The target was an ABM domain-containing protein.

Target sequence: MPYIIATNTYPSHKQNEVIKKYLELIPKYPTDESTGEVVAQPVAFTNKGFKVLSIWEVKEGKFEEAFRRINTYFYEFKDIEGYEADIRVLSTFPEAISIAGIPSPE

Starting nanobody (VHH), numbered sequentially along the chain: QVQLQESGGGLVQAGGSLRLSCTYSGQTAFVDKLGWFRQAPGKERETVATISRYSDSTQYADAVKGRFTISRDNAKDTVYLEMNSLKPEDTAVYYCASRDYFSPRRYYDNWGQGTQVTVSS

Here is the predicted structure of the unmutated complex.
């Protein structure tokens, strides 16, 4: 039950194009809680533009399906110049403790 | 902001049926999920049913499975709850709520005022 974390960046002058893309994609990639849930989507303003951190909590047994869907979703932004996405997999804190040899309370 | 308005509540005999409606309006561009929730006096609010705005995905509380059906009409920005085989324990205020796409809070952001459903034995 890992997290999938997407870090996306884009220049601030591309904001309207990115928002238009978000609205376009909502019907195509509706929220589907069968694979996981959005934990948060904080936004930073940086000297390079916007940085969005999108955090998904994946349901047990659904990692491959969730990961494929999330990668497919972010590929839709490929034609927006300056848009970059980096997708990582992170352990939960209880899982990390269990790996380190301290039993996770459940 | 999203405004939600429930209707269709009332008094019904056990075994009866009701249909609740909820229209939502305002800044709805990012709304991607709707739900029905209920709260009986002295109890916590609980999920009854949820529906995706853009897919066929639905979820139901165990207590209502097979008796209640959630549905939507996106042309009217309306969500429905068809309640059949009603029991006295279904008595509660029923609320409609919406959730935005990628909501950072993971919870429903906008709530209606509620409609009373009373099921007499």

All structures and binding effects described here were predicted by computation, and none was measured.

## Candidate 1: Ala29

The first mutation changed binder alanine 29 to glycine. In the starting design, this CDR1 residue only grazed Leu23 and Ile26 on a target helix.

Predicted affinity increased, and the candidate became the incumbent, the best design so far. Gly29 made the same faint contacts, but the interface shifted elsewhere. Binder Arg105 gained a salt bridge to target Glu37, binder Arg99 lost one to Glu33, and binder Tyr101 lost its contacts with target Tyr29 and Tyr73. Glycine's flexibility may have let the loops settle differently, although the contacts did not clearly explain the gain.

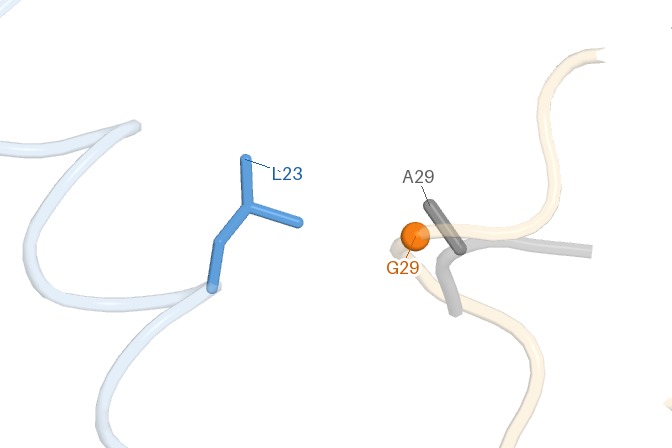
Alanine 29 to glycine beside target Leu23, with the old side chain in gray, the new residue in orange and the target in blue. Throughout, dashed lines are the polar contacts of just the one model drawn; the text follows the consensus of the predictions, so the two can differ.

## Candidate 2: Phe30, Lys33, Ser52 and Arg105

Four binder mutations came together: phenylalanine 30 to tryptophan, lysine 33 to phenylalanine, serine 52 to threonine and arginine 105 to serine. Phe30 had rested against target Ile19, Leu23 and Ile26, and Ser52 had brushed Thr31. Lys33 and Arg105 had formed salt bridges with target Glu33 and Glu37, respectively.

The candidate scored far below the incumbent and could not be placed reliably on the target. Removing two positive partners of the target's glutamates was a plausible cause, but the four effects could not be separated.

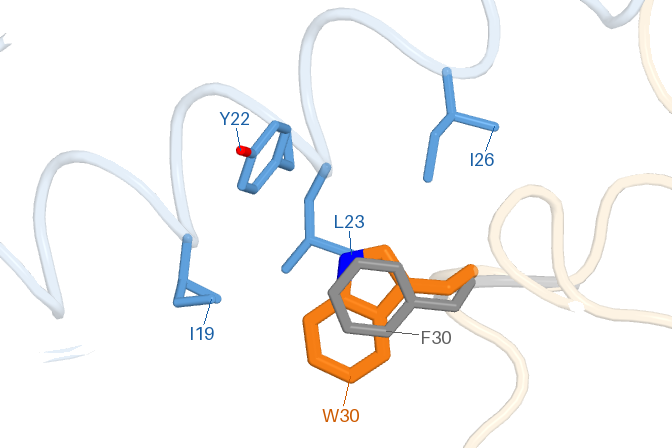
Phenylalanine 30 to tryptophan, overlaid on the incumbent's pose near target Ile19, Tyr22, Leu23 and Ile26.

## Candidate 3: Asp100

In CDR3, the binder was mutated from aspartate 100 to asparagine. Asp100 had made no persistent contact with the target.

The mutation was predicted to be neutral and was not kept. Asn100 also found no steady partner, which suggested that the charge here mattered little.

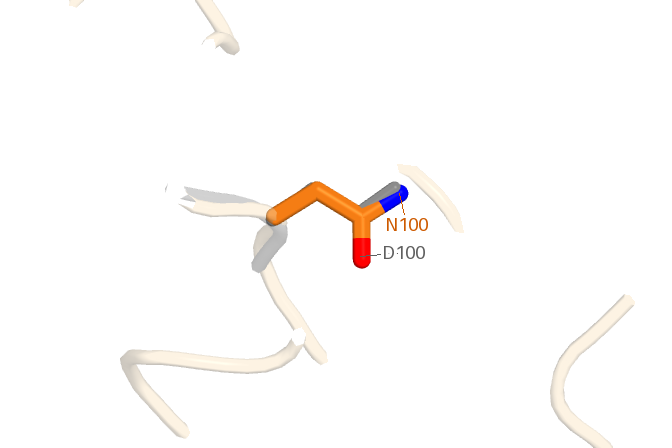
Aspartate 100 to asparagine, with no target residue near enough to be drawn.

## Candidate 4: Tyr54

This candidate changed binder tyrosine 54 to phenylalanine, removing a hydroxyl group from CDR2. Tyr54 had lain against target Ile26, Pro27 and Pro30.

Predicted affinity was essentially unchanged, and the incumbent stood. Phe54 covered the same nonpolar residues, so the ring appeared to supply the packing without help from the hydroxyl.

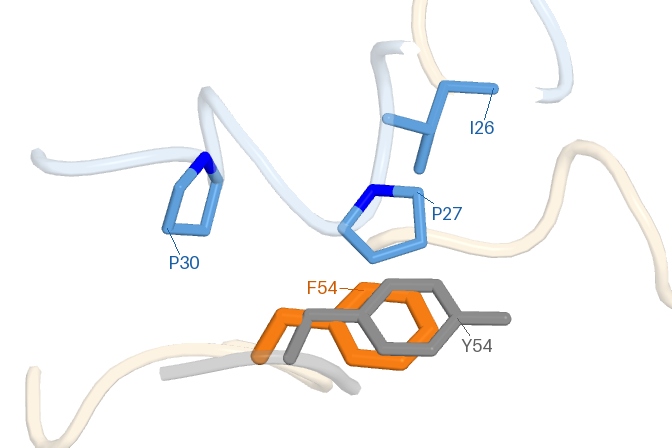
Tyrosine 54 to phenylalanine beside target Ile26, Pro27 and Pro30.

## Candidate 5: Gly29, Phe30, Tyr54 and Phe102

The binder mutations were glycine 29 to serine, phenylalanine 30 to leucine, tyrosine 54 to glutamate and phenylalanine 102 to isoleucine. Gly29 and Phe30 had faced the target helix around Leu23 and Ile26, while Tyr54 had covered Ile26, Pro27 and Pro30. Phe102, in CDR3, had pressed against target Tyr22 and Gln41.

This combination ranked far lower than the incumbent, with no dependable model of the complex. Losing three aromatic rings probably weakened the packing, and glutamate would have brought a charge to a nonpolar patch. No single mutation could be blamed.

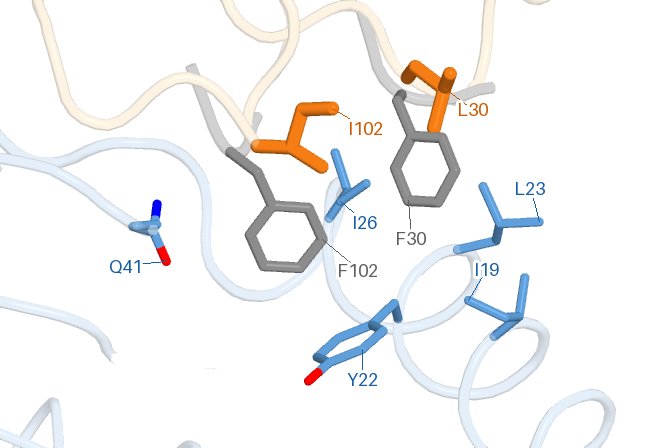
Phenylalanine 30 to leucine and phenylalanine 102 to isoleucine, overlaid on the incumbent's pose near target Ile19, Tyr22, Leu23, Ile26 and Gln41.

## Candidate 6: Tyr54

Mutation of binder tyrosine 54 to tryptophan enlarged the ring that had contacted target Ile26, Pro27 and Pro30.

The candidate scored about level with the incumbent and was set aside. Trp54 reached the same partners. The patch apparently had room for a larger ring but offered it nothing extra.

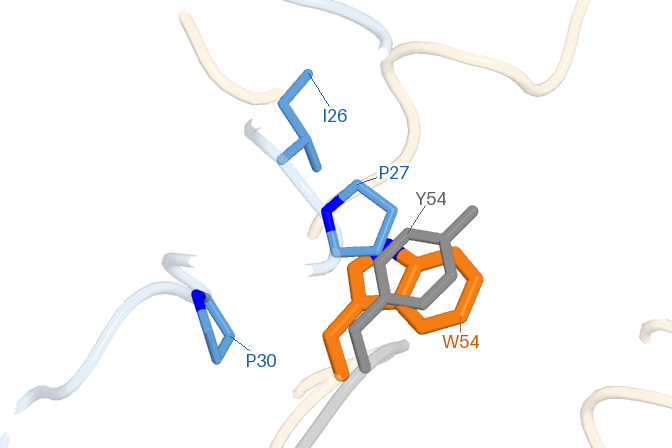
Tyrosine 54 to tryptophan beside target Ile26, Pro27 and Pro30.

## Candidate 7: Phe30, Asp100, Ser103 and Tyr107

Binder phenylalanine 30 to tryptophan was combined with three CDR3 mutations: aspartate 100 to asparagine, serine 103 to alanine and tyrosine 107 to glutamate. Of the old residues, only Phe30 had touched the target consistently, at Ile19, Leu23 and Ile26.

The set was predicted to be beneficial, and all four mutations joined Gly29 in the new incumbent. Trp30 kept the helix contacts and added target Tyr22. Ala103 grazed target Val38, while Asn100 and Glu107 had no steady partners.

Elsewhere, binder Arg99 recovered its salt bridge to target Glu33, Tyr101 regained its hydrogen bond to the backbone of target Tyr29, and Phe102 again met target Tyr73. Binder Arg105 lost its packing against Glu37. Broader helix coverage and a better seated CDR3 may have contributed, but the credit belonged to the set as a whole. The result also suggested that Trp30 alone had not caused the decline in candidate 2.

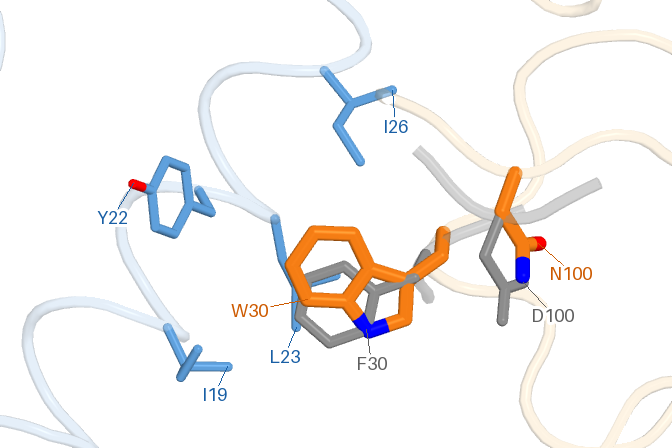
Phenylalanine 30 to tryptophan and aspartate 100 to asparagine, with target Ile19, Tyr22, Leu23 and Ile26.

## Candidate 8: Arg106

The next mutation was binder arginine 106 to histidine, in CDR3. Arg106 had packed against target Glu33 and Glu37 and formed salt bridges with both, but it had also lain near the like charge of target Lys59.

Predicted affinity held steady, so the incumbent remained. His106 still touched both glutamates and made a hydrogen bond to the backbone of target Gly36, while binder Arg105 resumed packing against Glu37. These contacts, perhaps with reduced repulsion, may have offset the lost salt bridges.

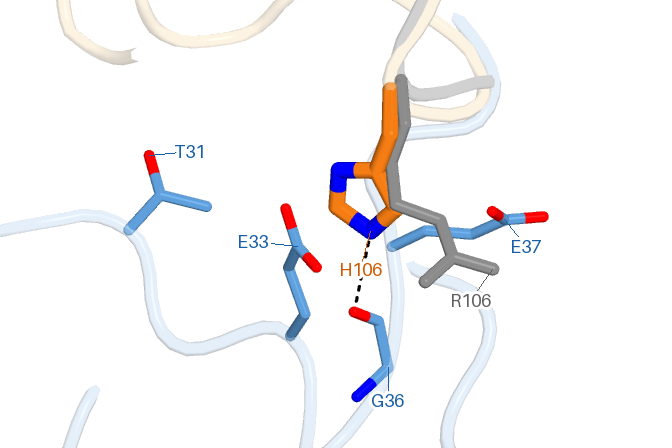
Arginine 106 to histidine among target Thr31, Glu33, Gly36 and Glu37.

## Candidate 9: Arg106

Changing binder arginine 106 to glycine removed the whole side chain that had paired with target Glu33 and Glu37 and approached Lys59.

This candidate ranked higher and became the incumbent. Gly106 only skimmed target Glu37 and Val38, so new contacts did not explain the gain. Relief of repulsion from Lys59 may have helped, but the largely uncharged histidine had brought no net benefit. Glycine's small size or backbone freedom therefore probably mattered too. A residue could evidently form salt bridges and still be worth replacing.

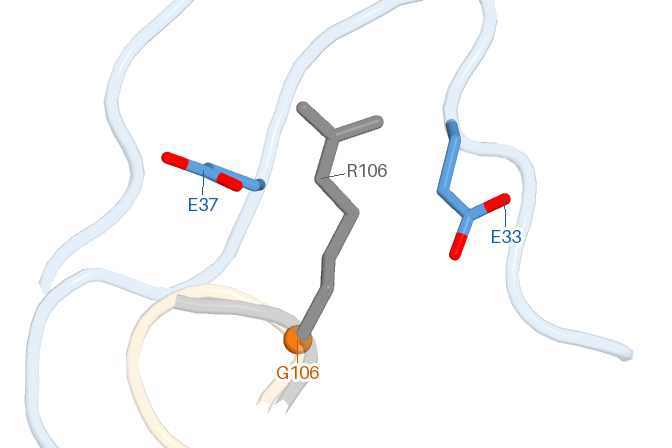
Arginine 106 to glycine beside target Glu33 and Glu37.

## Candidate 10: Trp30

In CDR1, the mutation was binder tryptophan 30 to isoleucine. Trp30 had spanned target Ile19, Tyr22, Leu23 and Ile26.

The change was predicted to be neutral, and tryptophan was retained. Ile30 packed only against target Tyr22. However, binder Tyr101 gained packing against target Tyr22 and Tyr29, and its backbone formed a hydrogen bond to Tyr22. This adjustment may have compensated for the smaller side chain.

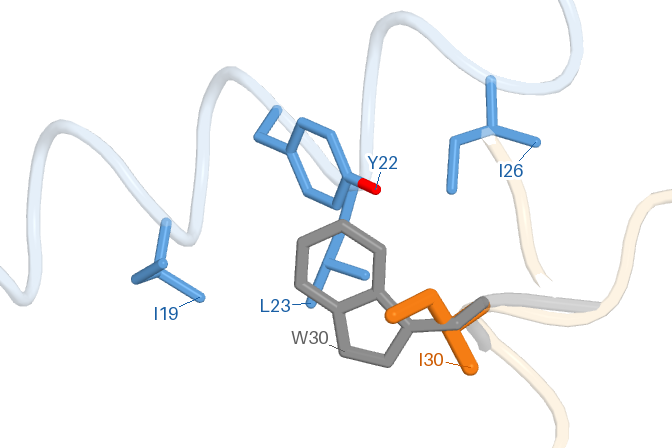
Tryptophan 30 to isoleucine beside target Ile19, Tyr22, Leu23 and Ile26.

## Candidate 11: Gly29, Tyr101, Pro104 and Arg105

This binder carried glycine 29 to leucine, tyrosine 101 to phenylalanine, proline 104 to isoleucine and arginine 105 to asparagine. Gly29 had lightly touched target Leu23 and Ile26, as Pro104 had Val38 and Val39. Tyr101 had packed against target Ile26 and Tyr73 and hydrogen-bonded to the Tyr29 backbone. Arg105 had engaged the target's strands through salt bridges to Glu37 and Glu57, packing against Val39 and a backbone-to-backbone hydrogen bond with Val38.

Predicted affinity decreased sharply, and no reliable binding orientation emerged. Loss of the Arg105 salt bridges was a reasonable suspect, since candidate 2 had also lacked this arginine. The missing tyrosine hydroxyl, or altered loop shapes after replacing glycine and proline, could equally have contributed.

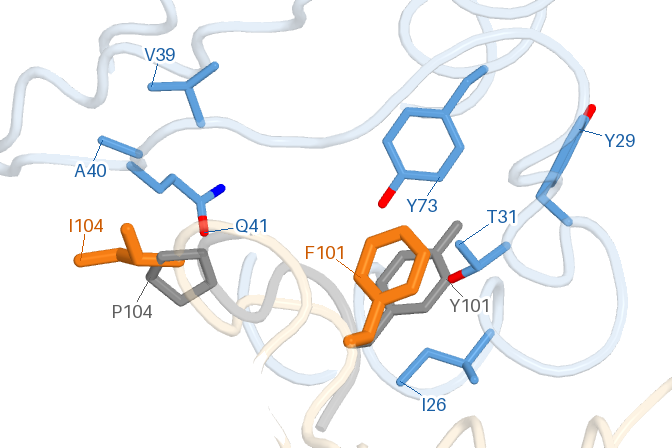
Tyrosine 101 to phenylalanine and proline 104 to isoleucine, overlaid on the incumbent's pose near target Ile26, Tyr29, Val39 and Tyr73.

## Candidate 12: Tyr54

Binder tyrosine 54 to tryptophan was tested again, now in the updated incumbent. Tyr54 still rested on target Ile26, Pro27 and Pro30.

The two designs ranked about equally, and tyrosine stayed. Trp54 preserved the same contacts, suggesting that the intervening mutations had not altered this patch's preferences.

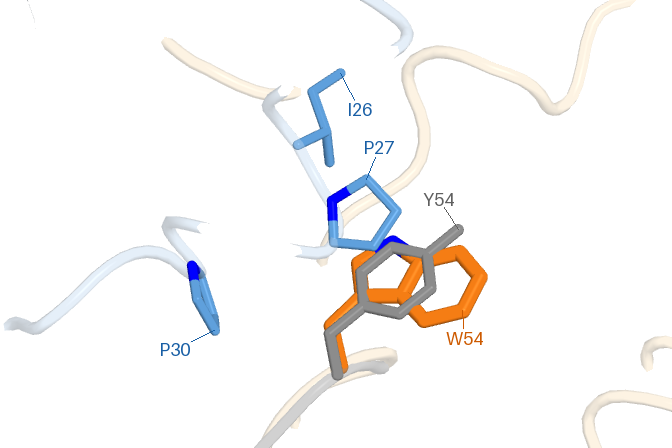
Tyrosine 54 to tryptophan with target Ile26, Pro27 and Pro30.

## Candidate 13: Tyr54

Mutating binder tyrosine 54 to leucine put a branched aliphatic group in place of the ring that had covered target Ile26, Pro27 and Pro30.

The mutation was predicted to be strongly deleterious, and the binder's placement became uncertain. Because phenylalanine and tryptophan had both been tolerated, hydrophobicity alone seemed insufficient. Aromatic faces stack well against proline rings, and leucine probably could not reproduce that broad, flat contact.

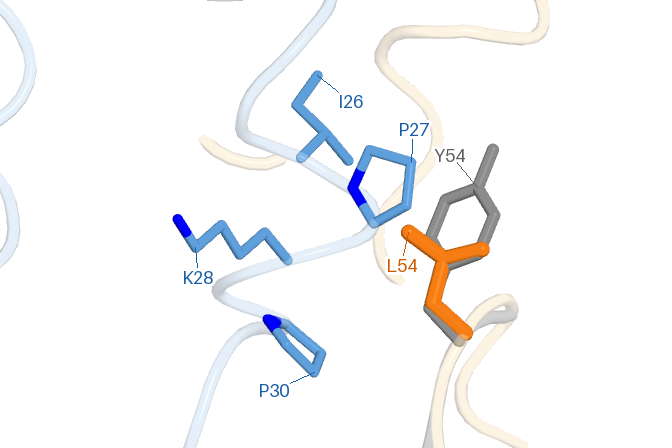
Tyrosine 54 to leucine, overlaid on the incumbent's pose near target Ile26, Pro27, Lys28 and Pro30.

## Candidate 14: Phe102

Binder phenylalanine 102 to isoleucine was next examined alone. In the incumbent, Phe102 sat among target Tyr22, Gln41, Trp56 and Tyr73.

The candidate scored far below the incumbent. Ile102 lost that packing and lay against target Val38 instead. The shorter, branched side chain probably lacked the reach and flat surface needed to engage this largely aromatic cluster.

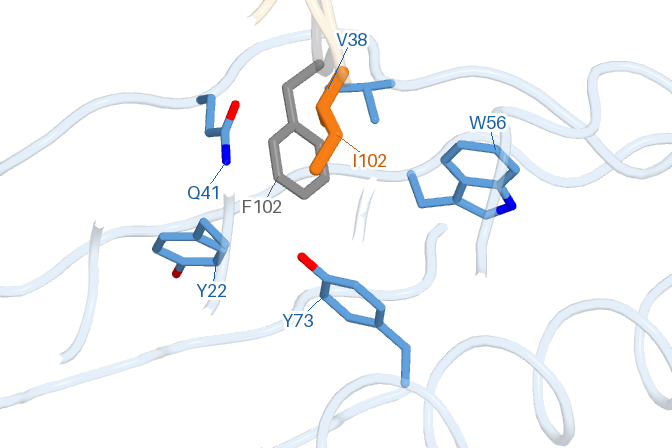
Phenylalanine 102 to isoleucine among target Tyr22, Val38, Gln41, Trp56 and Tyr73.

## Candidate 15: Gly29, Ser55, Phe102 and Ala103

The binder received glycine 29 to serine, serine 55 to asparagine, phenylalanine 102 to leucine and alanine 103 to leucine. Ser55, in CDR2, had rested on target Pro30, and Phe102 had occupied the aromatic cluster. Gly29 had brushed target Leu23 and Ile26, and Ala103 had grazed Val38.

A large decrease in predicted affinity followed. Ser29 kept the light helix contacts, but Asn55 scarcely reached target Pro30, Leu102 only brushed Gln41, and Leu103 had no steady partner. Binder Arg99 gained a hydrogen bond to target Thr31, and binder Pro104 packed against Val39. Loss of the Phe102 ring was a likely contributor, given candidate 14, although it was not isolated here.

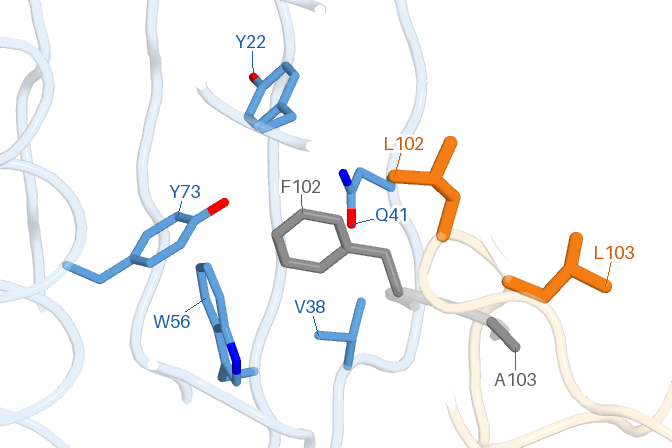
Phenylalanine 102 to leucine and alanine 103 to leucine among target Tyr22, Val38, Gln41, Trp56 and Tyr73.

## Candidate 16: Gly29, Tyr54, Tyr101 and Phe102

This binder combined glycine 29 to tyrosine, tyrosine 54 to glycine, tyrosine 101 to serine and phenylalanine 102 to valine. Gly29 had skimmed the target helix, and Tyr54 had covered the proline patch. Tyr101 had contacted target Ile26, Tyr29 and Tyr73, and Phe102 had engaged the aromatic cluster.

The candidate ranked far lower, and its complex could not be modelled with confidence. This agreed with the apparent need for rings at binder positions 54 and 102, although the other mutations may have added to the loss.

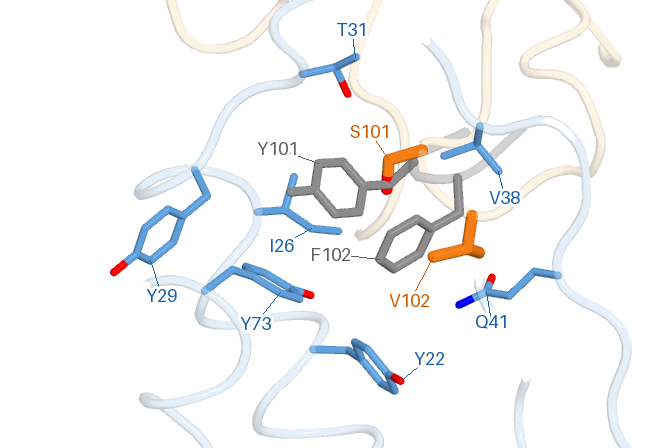
Phenylalanine 102 to valine and tyrosine 101 to serine, overlaid on the incumbent's pose near target Tyr22, Ile26, Tyr29, Gln41 and Tyr73.

## What the predictions favored

Candidate 9 was the best design overall, differing from the start at Gly29, Trp30, Asn100, Ala103, Gly106 and Glu107. It ranked far higher than the starting nanobody, and its interface was predicted with moderate confidence.

Final sequence: QVQLQESGGGLVQAGGSLRLSCTYSGQTGWVDKLGWFRQAPGKERETVATISRYSDSTQYADAVKGRFTISRDNAKDTVYLEMNSLKPEDTAVYYCASRNYFAPRGEYDNWGQGTQVTVSS

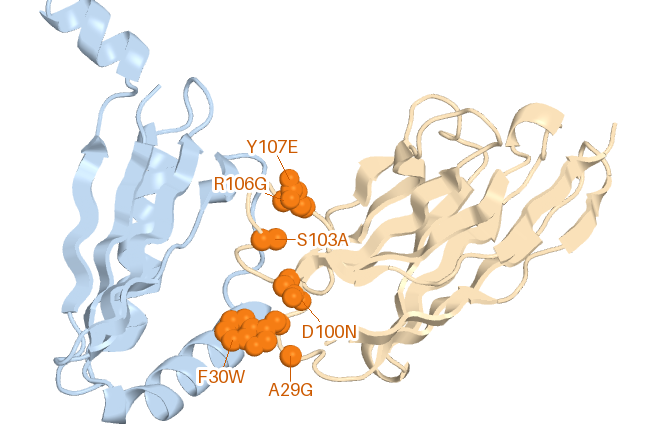
The final complex, with the target in pale blue, the binder in pale orange and the side chains that differ from the start as orange spheres.

The predictions most clearly favored aromatic side chains at two binder positions. Position 54 accepted tyrosine, phenylalanine or tryptophan against target Ile26, Pro27 and Pro30, and position 102 favored phenylalanine against target Tyr22, Gln41, Trp56 and Tyr73. Binder position 30 was more permissive, with hydrophobic tryptophan and isoleucine faring similarly against the helix. Glycine was preferred over alanine at binder position 29 and over arginine at 106.

The favored design also kept binder Tyr101 against the target helices, Asp32 hydrogen-bonded to target Thr31, and Ser55 on target Pro30. Its positive charges met the target's glutamates, with Lys33 and Arg99 at Glu33 and Arg105 at Glu37 and Glu57, although none of these roles was tested singly. The predictions thus suggested caution in removing those charges or placing a bulky positive residue near target Lys59, and they argued most strongly against aliphatic replacements for the rings at binder positions 54 and 102.